# Swapping side chains in an antibody against a recombinase zinc beta ribbon protein

The target is a recombinase zinc beta ribbon domain-containing protein, possibly just one domain of it: MILGKCPCCGGNVLSQTITARGQKVHLYHCEHAIKERDVNDDYVFSATSTCRFQVYSNALLRWNKRSLSELEMKKLLQEGQIVVRLHGKKGTREYFKYVVTNPEYGVSILWDREVV

The starting binder is an antibody Fv, numbered sequentially along each chain: VH: DVKLQESGGGLVQPGGSLKLSCAASGFTFDDDDMSWVRQTPEKRLEWVAYIDLGGFNKYYPDTVKGRFTISRDNAKNTLYLQMNSLKEDTAMYYCARDDFEDENGPVMAVWGAGTTVTVSS VL: DIQMTQSPSSLSASLGGKVTITCKASQDVYKFLAWYQHKPGKGPRLLIHYASTLQPGIPSRFSGSGSGRDYSFSISNLEPEDIATYYCLQYYFKTTFGGGTKLEIK

At the site, the heavy-chain CDR-H2 loop lies against target A20, V25, Y56 and L61. Acidic heavy-chain residues pair with target R62, K89 and R93, while light-chain aromatics meet target Y105, W111 and D112.

Nothing here is measured in a lab: every structure and every effect comes from computation. Each trial is compared with the template, meaning the best design so far.

## Trial 1

Swapping heavy-chain L to D at position 53 and light-chain F to Q at position 93 gives a decrease in predicted binding. In the template, heavy-chain L53 rests against target L61 and R62, and light-chain F93 against target Y105. The variant cannot be placed reliably, so its contacts are unknown. Losing two hydrophobic contacts is a plausible cause, though either swap could dominate. Both are dropped.

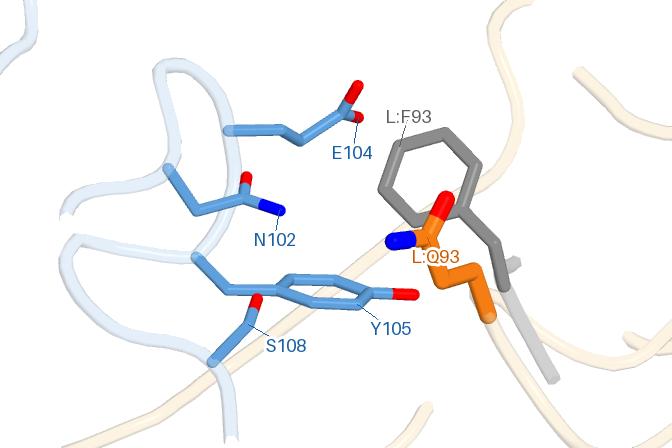
Light-chain F to Q at position 93, overlaid on the earlier pose near target E104 and Y105, with the old side chain gray, the new one orange and target residues blue. These views use one predicted model apiece and draw its polar contacts as dashes; some don't hold up in repeat predictions, and the text doesn't count them.

## Trial 2

The variant with heavy-chain E to G at position 103 shows a predicted affinity gain. This CDR-H3 glutamate gives up a salt bridge to target R93 and packing against target Y95, and the glycine hydrogen-bonds to target W111 through its backbone. Heavy-chain D98 gains a salt bridge to target R62, while heavy-chain E101 and N104 add backbone hydrogen bonds to target W63 and Y105. Glycine's flexibility probably lets the whole loop settle better. This becomes the template.

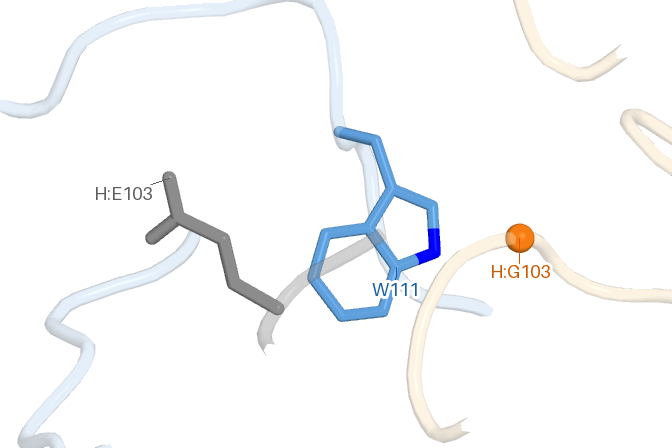
Heavy-chain E to G at position 103 beside target W111, with the old binder overlaid on the new pose.

## Trial 3

Here the swap is heavy-chain D to W at position 33, and the predicted outcome is a decline. The tryptophan in CDR-H1 still touches target R62 but cannot keep the aspartate's salt bridge. Hydrogen bonds from heavy-chain Y59 and N104 to target Y105 also vanish, despite a few new contacts elsewhere. A small acid seems to suit this arginine better than a big ring, and D33 stays.

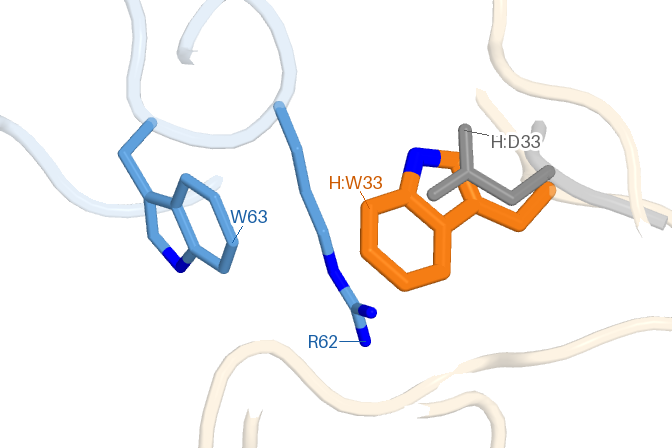
Heavy-chain D to W at position 33, with target R62 and W63.

## Trial 4

The modelled consequence of heavy-chain G to A at position 54 is stronger binding. The glycine's backbone hydrogen bond to target R21 gives way to light contact with target R21, Q23, N58 and L61. Heavy-chain F56 now also reaches target R21 and N58, and framework residue R72 of the heavy chain gains a backbone hydrogen bond with target R21. The methyl may help by seating CDR-H2 more snugly. The alanine is carried forward.

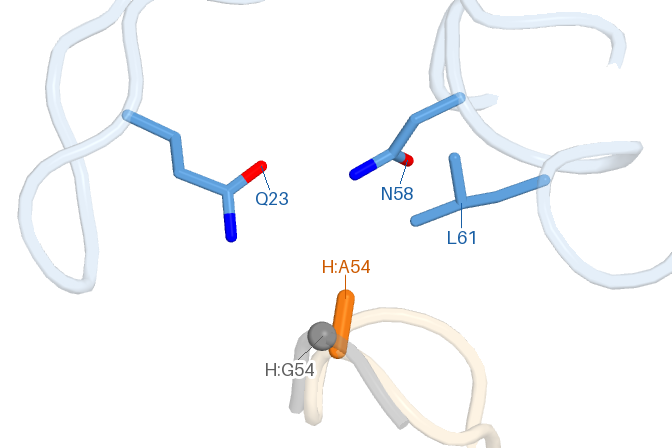
Heavy-chain G to A at position 54, among target Q23, N58 and L61.

## Trial 5

Checked in silico, heavy-chain A to G at position 54, G to E at position 103 and N to T at position 104 look like a major downgrade. The first two undo both accepted swaps. The glutamate recovers target R93 and Y95, but the contacts that came with the alanine disappear. The threonine has no stable contact, whereas the asparagine hydrogen-bonds to target Y105 and I109. The reversions probably explain much of the loss, leaving the threonine's share unknown. The template stands.

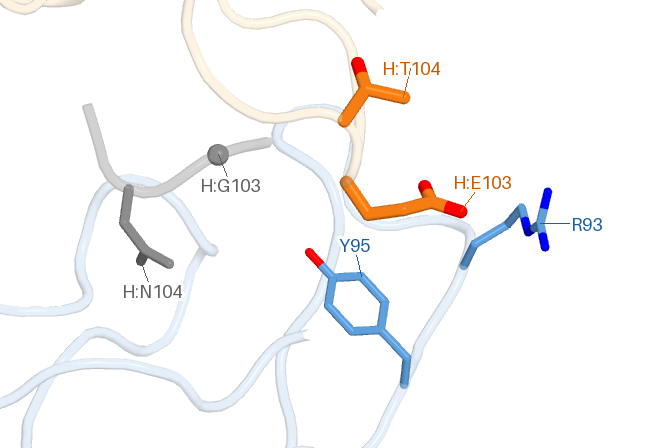
Heavy-chain G to E at position 103 and N to T at position 104, with target R93 and Y95 and the old binder overlaid on the new pose.

## Trial 6

Incorporating heavy-chain G to A at position 55, heavy-chain N to D at position 104 and light-chain Y to R at position 30 is expected to reduce affinity sharply. Two look attractive locally: the alanine packs against target R21, and the arginine forms a salt bridge with target D112. The aspartate, however, loses the asparagine's hold on target Y105 and I109, and neighboring CDR-H3 contacts with target Y95 and W111 slip. That makes position 104 a suspect, though it is never changed alone. None is kept.

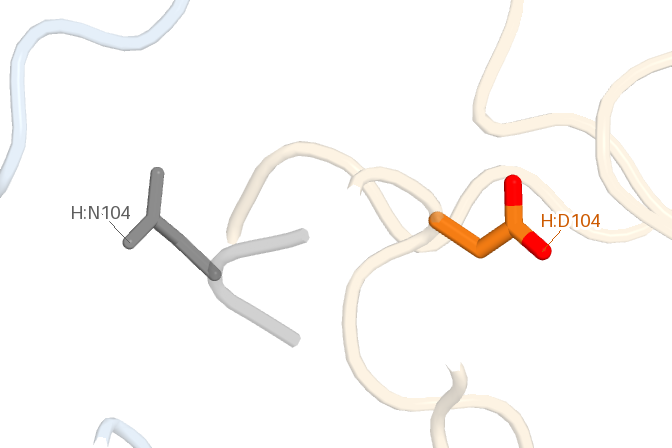
Heavy-chain N to D at position 104, with the old binder overlaid on the new pose and no target residue close enough to draw.

## Trial 7

For light-chain Y to M at position 30, the predicted change in binding is essentially nil. Methionine lies against target D112 just as tyrosine does, so this CDR-L1 contact apparently needs neither the ring nor its hydroxyl. The template keeps its tyrosine.

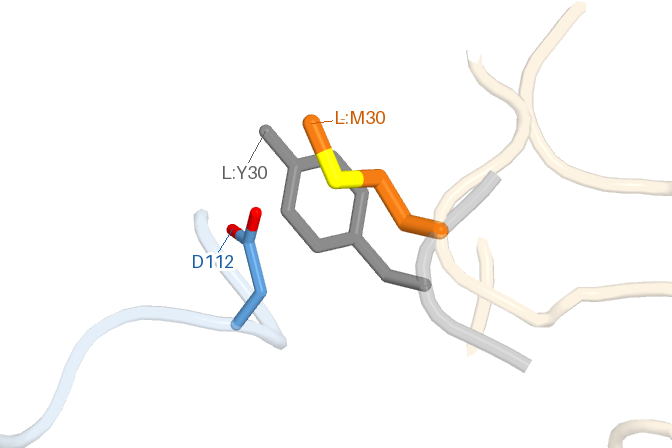
Light-chain Y to M at position 30, next to target D112.

## Trial 8

The variant with heavy-chain F to D at both positions 56 and 100 shows a large predicted affinity loss. Heavy-chain F56 covers target A20, R21, Q23, V25, Y56 and N58, while heavy-chain F100 makes a backbone hydrogen bond to target R62. No trustworthy pose emerges for the variant. Burying a charge against a partly hydrophobic patch is costly, so position 56 is the likelier cause, but the pair cannot be separated. Both phenylalanines stay.

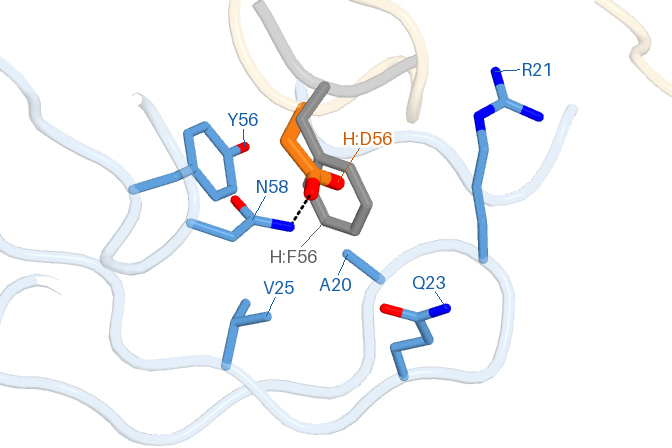
Heavy-chain F to D at position 56, with target A20, R21, Q23, V25, Y56 and N58.

## Trial 9

The next swaps are heavy-chain A to L at position 54 and E to T at position 101, and modelled binding declines. Leucine packs against target L61, but heavy-chain F56 and R72 lose target R21, which suggests crowding. Threonine keeps the backbone bond to target W63 and touches target R62 and K89. Shorter and uncharged, it gives up the glutamate's salt bridge to target R93 and hydrogen bonds to target K89 and Y95. Either could hurt, and both are discarded.

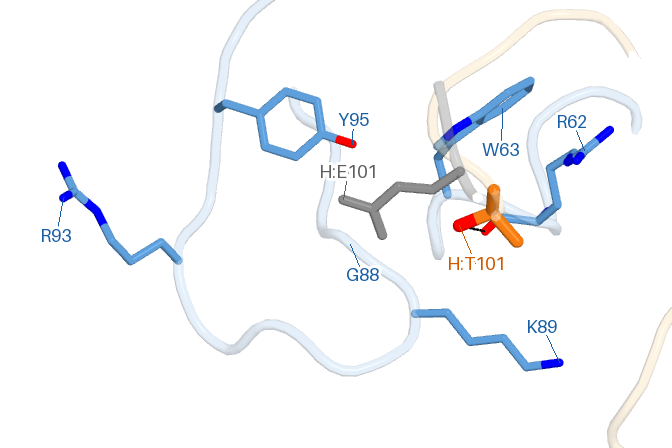
Heavy-chain E to T at position 101, with target R62, W63, K89, R93 and Y95.

## Trial 10

With heavy-chain G to S at position 55 and D to G at position 102, predicted binding is preserved. Serine adds packing and a backbone hydrogen bond at target R21, while the new glycine only brushes target W63 and W111, loosening the aspartate's contact with the latter. Heavy-chain N57 gains contacts as heavy-chain D33, L53 and F56 lose some. These shifts may cancel, and the template is unchanged.

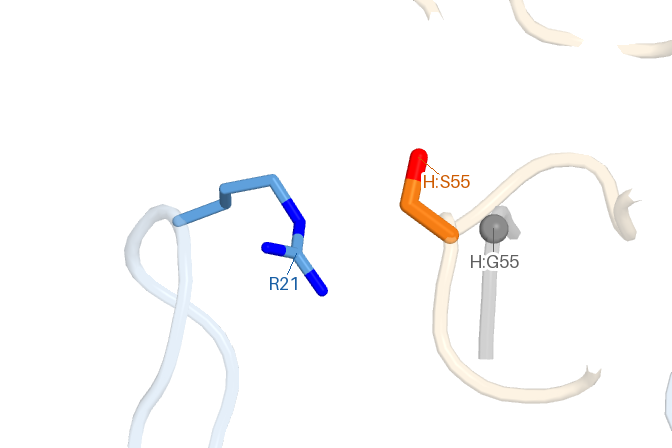
Heavy-chain G to S at position 55, beside target R21.

## Trial 11

In silico, heavy-chain F to L at position 56 with Y to A at position 59 looks like a downgrade. Leucine keeps target A20, V25 and Y56 but no longer reaches target R21, Q23 or N58. Alanine still touches target Y105 but has no hydroxyl to bond with its backbone. Both swaps shrink CDR-H2's footprint, which likely explains the result. Neither is kept.

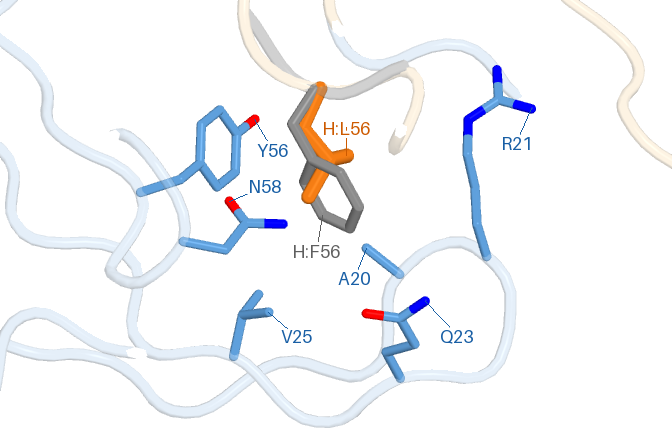
Heavy-chain F to L at position 56, with target A20, R21, Q23, V25, Y56 and N58.

## Trial 12

Incorporating heavy-chain G to Y at position 55 is predicted to cut affinity sharply. The tyrosine packs against target R21, which glycine only grazes, but heavy-chain F56 loses target R21 and N58, and heavy-chain D33 loses packing with target R62. Since serine is tolerated in trial 10, albeit with a second swap, the ring's bulk is the likely problem. Glycine stays.

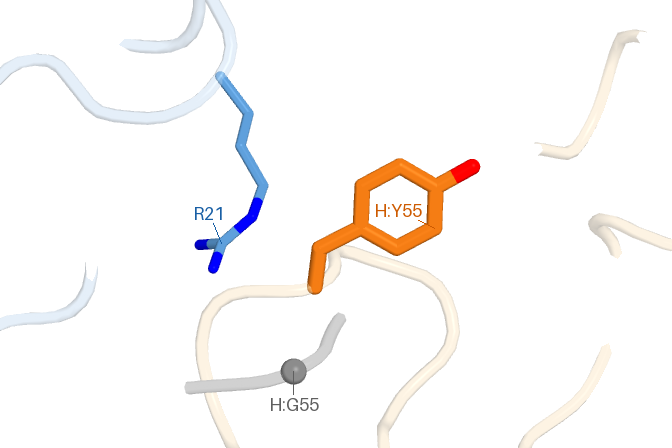
Heavy-chain G to Y at position 55, beside target R21.

## Trial 13

For heavy-chain Y to F at position 59, D to H at position 98 and D to F at position 102, computed binding decreases. At 59, the ring stays against target Y105 but the hydrogen bond goes. The histidine loses the salt bridge to target R62, and the phenylalanine at 102 loses target W111, with neither finding a lasting partner. Heavy-chain E101 also lets go of target Y95. The blame cannot be divided, and the template stands.

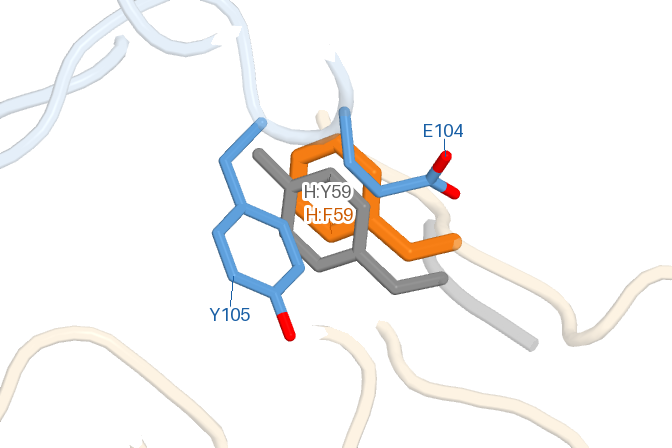
Heavy-chain Y to F at position 59, near target E104 and Y105.

## Trial 14

The variant with heavy-chain G to V at position 105 comes out about level in predicted affinity. The glycine only skims target Y105, and valine makes no persistent contact. Nearby CDR-H3 residues lose contacts with target Y95 and W111, so the contacts alone do not explain the tie. The valine is not adopted.

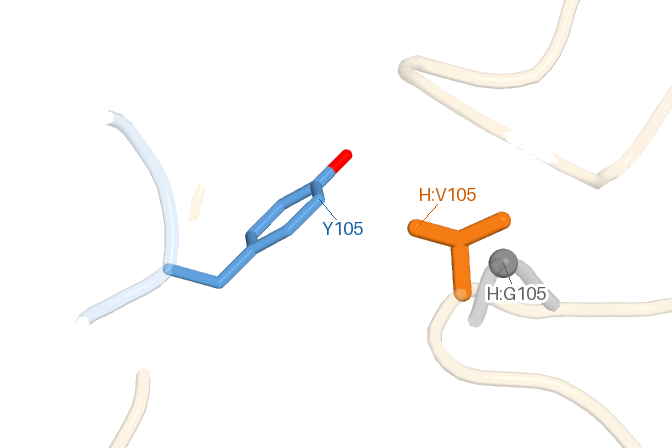
Heavy-chain G to V at position 105, near target Y105.

## Trial 15

Two heavy-chain swaps are made, N to Q at position 57 and F to Y at position 100, and the predicted outcome is an improvement. Glutamine's extra methylene turns glancing contact with target Y56 and A59 into real packing, and its amide hydrogen-bonds to target N58. Tyrosine retains the backbone bond to target R62. The visible gain is at 57, though neither swap is tested alone. Both enter the template.

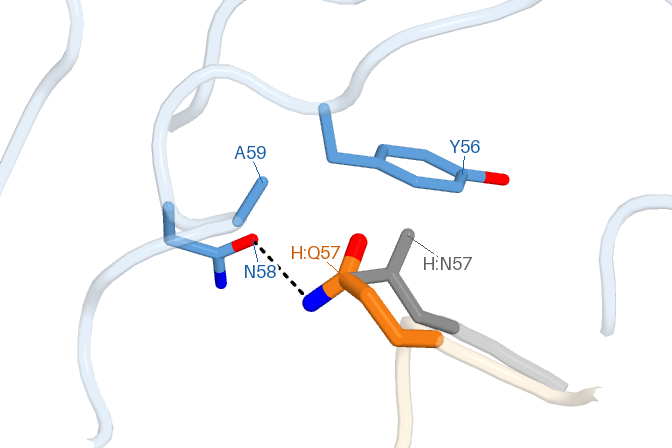
Heavy-chain N to Q at position 57, with target Y56, N58 and A59.

## Trial 16

The computed consequence of heavy-chain D to L at position 98, heavy-chain G to P at position 105 and light-chain T to N at position 95 is stronger binding. Leucine gives up the aspartate's bonds to target R62 and K89, proline gains packing against target W111, and the light-chain position has no stable contact before or after.

Heavy-chain D99 now forms a salt bridge with target K89, and heavy-chain Y100 and D102 pack against target R62 and Y95 respectively, although several hydrogen bonds go, including heavy-chain Y59's. Proline may stiffen CDR-H3 in a useful shape, but the credit belongs to the set. All three are carried forward.

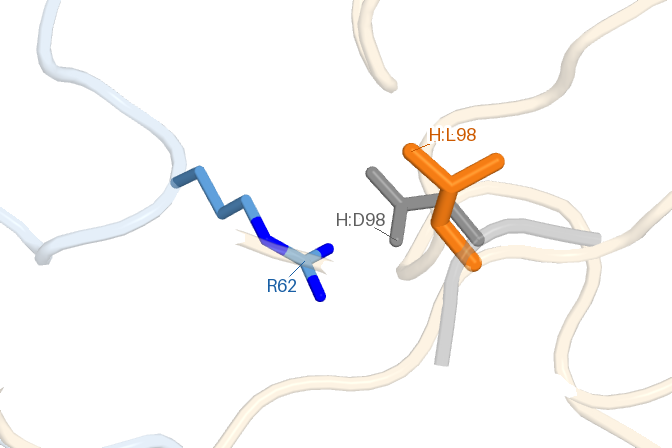
Heavy-chain D to L at position 98, near target R62.

## Trial 17

Checked computationally, heavy-chain D to W at position 33, Y to I at position 59 and P to V at position 105 look like a steep downgrade. Tryptophan again forfeits the salt bridge to target R62, echoing trial 3. Isoleucine keeps target Y105 and adds target E104, while valine trades target W111 for target Y105. Heavy-chain Q57 loses target N58 and A59. Position 33 probably contributes, but may not explain the whole drop. The template stands.

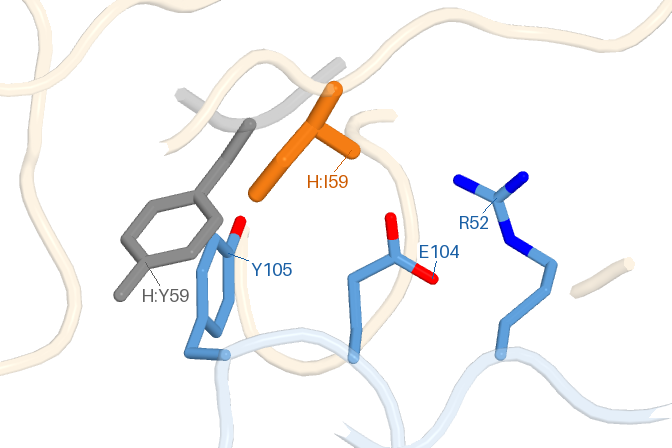
Heavy-chain Y to I at position 59, with target R52, E104 and Y105.

## What this target wants

The best design comes from trial 16, with a confidently modelled interface and far better predicted binding than the start: VH: DVKLQESGGGLVQPGGSLKLSCAASGFTFDDDDMSWVRQTPEKRLEWVAYIDLAGFQKYYPDTVKGRFTISRDNAKNTLYLQMNSLKEDTAMYYCARLDYEDGNPPVMAVWGAGTTVTVSS VL: DIQMTQSPSSLSASLGGKVTITCKASQDVYKFLAWYQHKPGKGPRLLIHYASTLQPGIPSRFSGSGSGRDYSFSISNLEPEDIATYYCLQYYFKNTFGGGTKLEIK

It carries heavy-chain A54, Q57, L98, Y100, G103 and P105, plus light-chain N95.

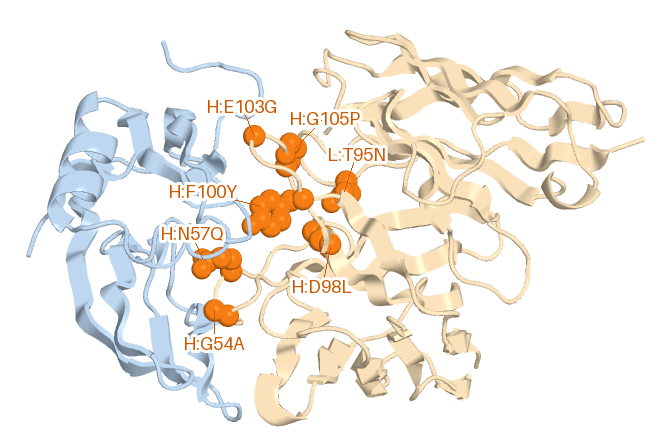
The final complex, with the target pale blue, the binder pale orange and side chains that differ from the start as orange spheres.

In heavy-chain CDR-H2, the predictions favor an aromatic at 56 across the target's A20, V25 and Y56 patch, with small residues at 54 and 55. Leucine at 53 against target L61, glutamine at 57 reaching target N58 and tyrosine at 59 against target Y105 complete that surface, though these three and position 56 are only varied in combination.

The target's basic residues are met by heavy-chain acids: D33 for target R62, D99 for target K89 and D102 for target R93. Loop shape appears to matter as much as any one CDR-H3 salt bridge, since glycine at heavy-chain 103 and the set containing proline at 105 both win while giving one up. On the light chain, F32 and F93 cover target W111 and Y105, K94 pairs with target E104, and position 30 accepts tyrosine or methionine.

The predictions argue against tryptophan at heavy-chain 33 and bulk at heavy-chain 55. More tentatively, they disfavor acids at heavy-chain 53 or 56 and replacing heavy-chain N104.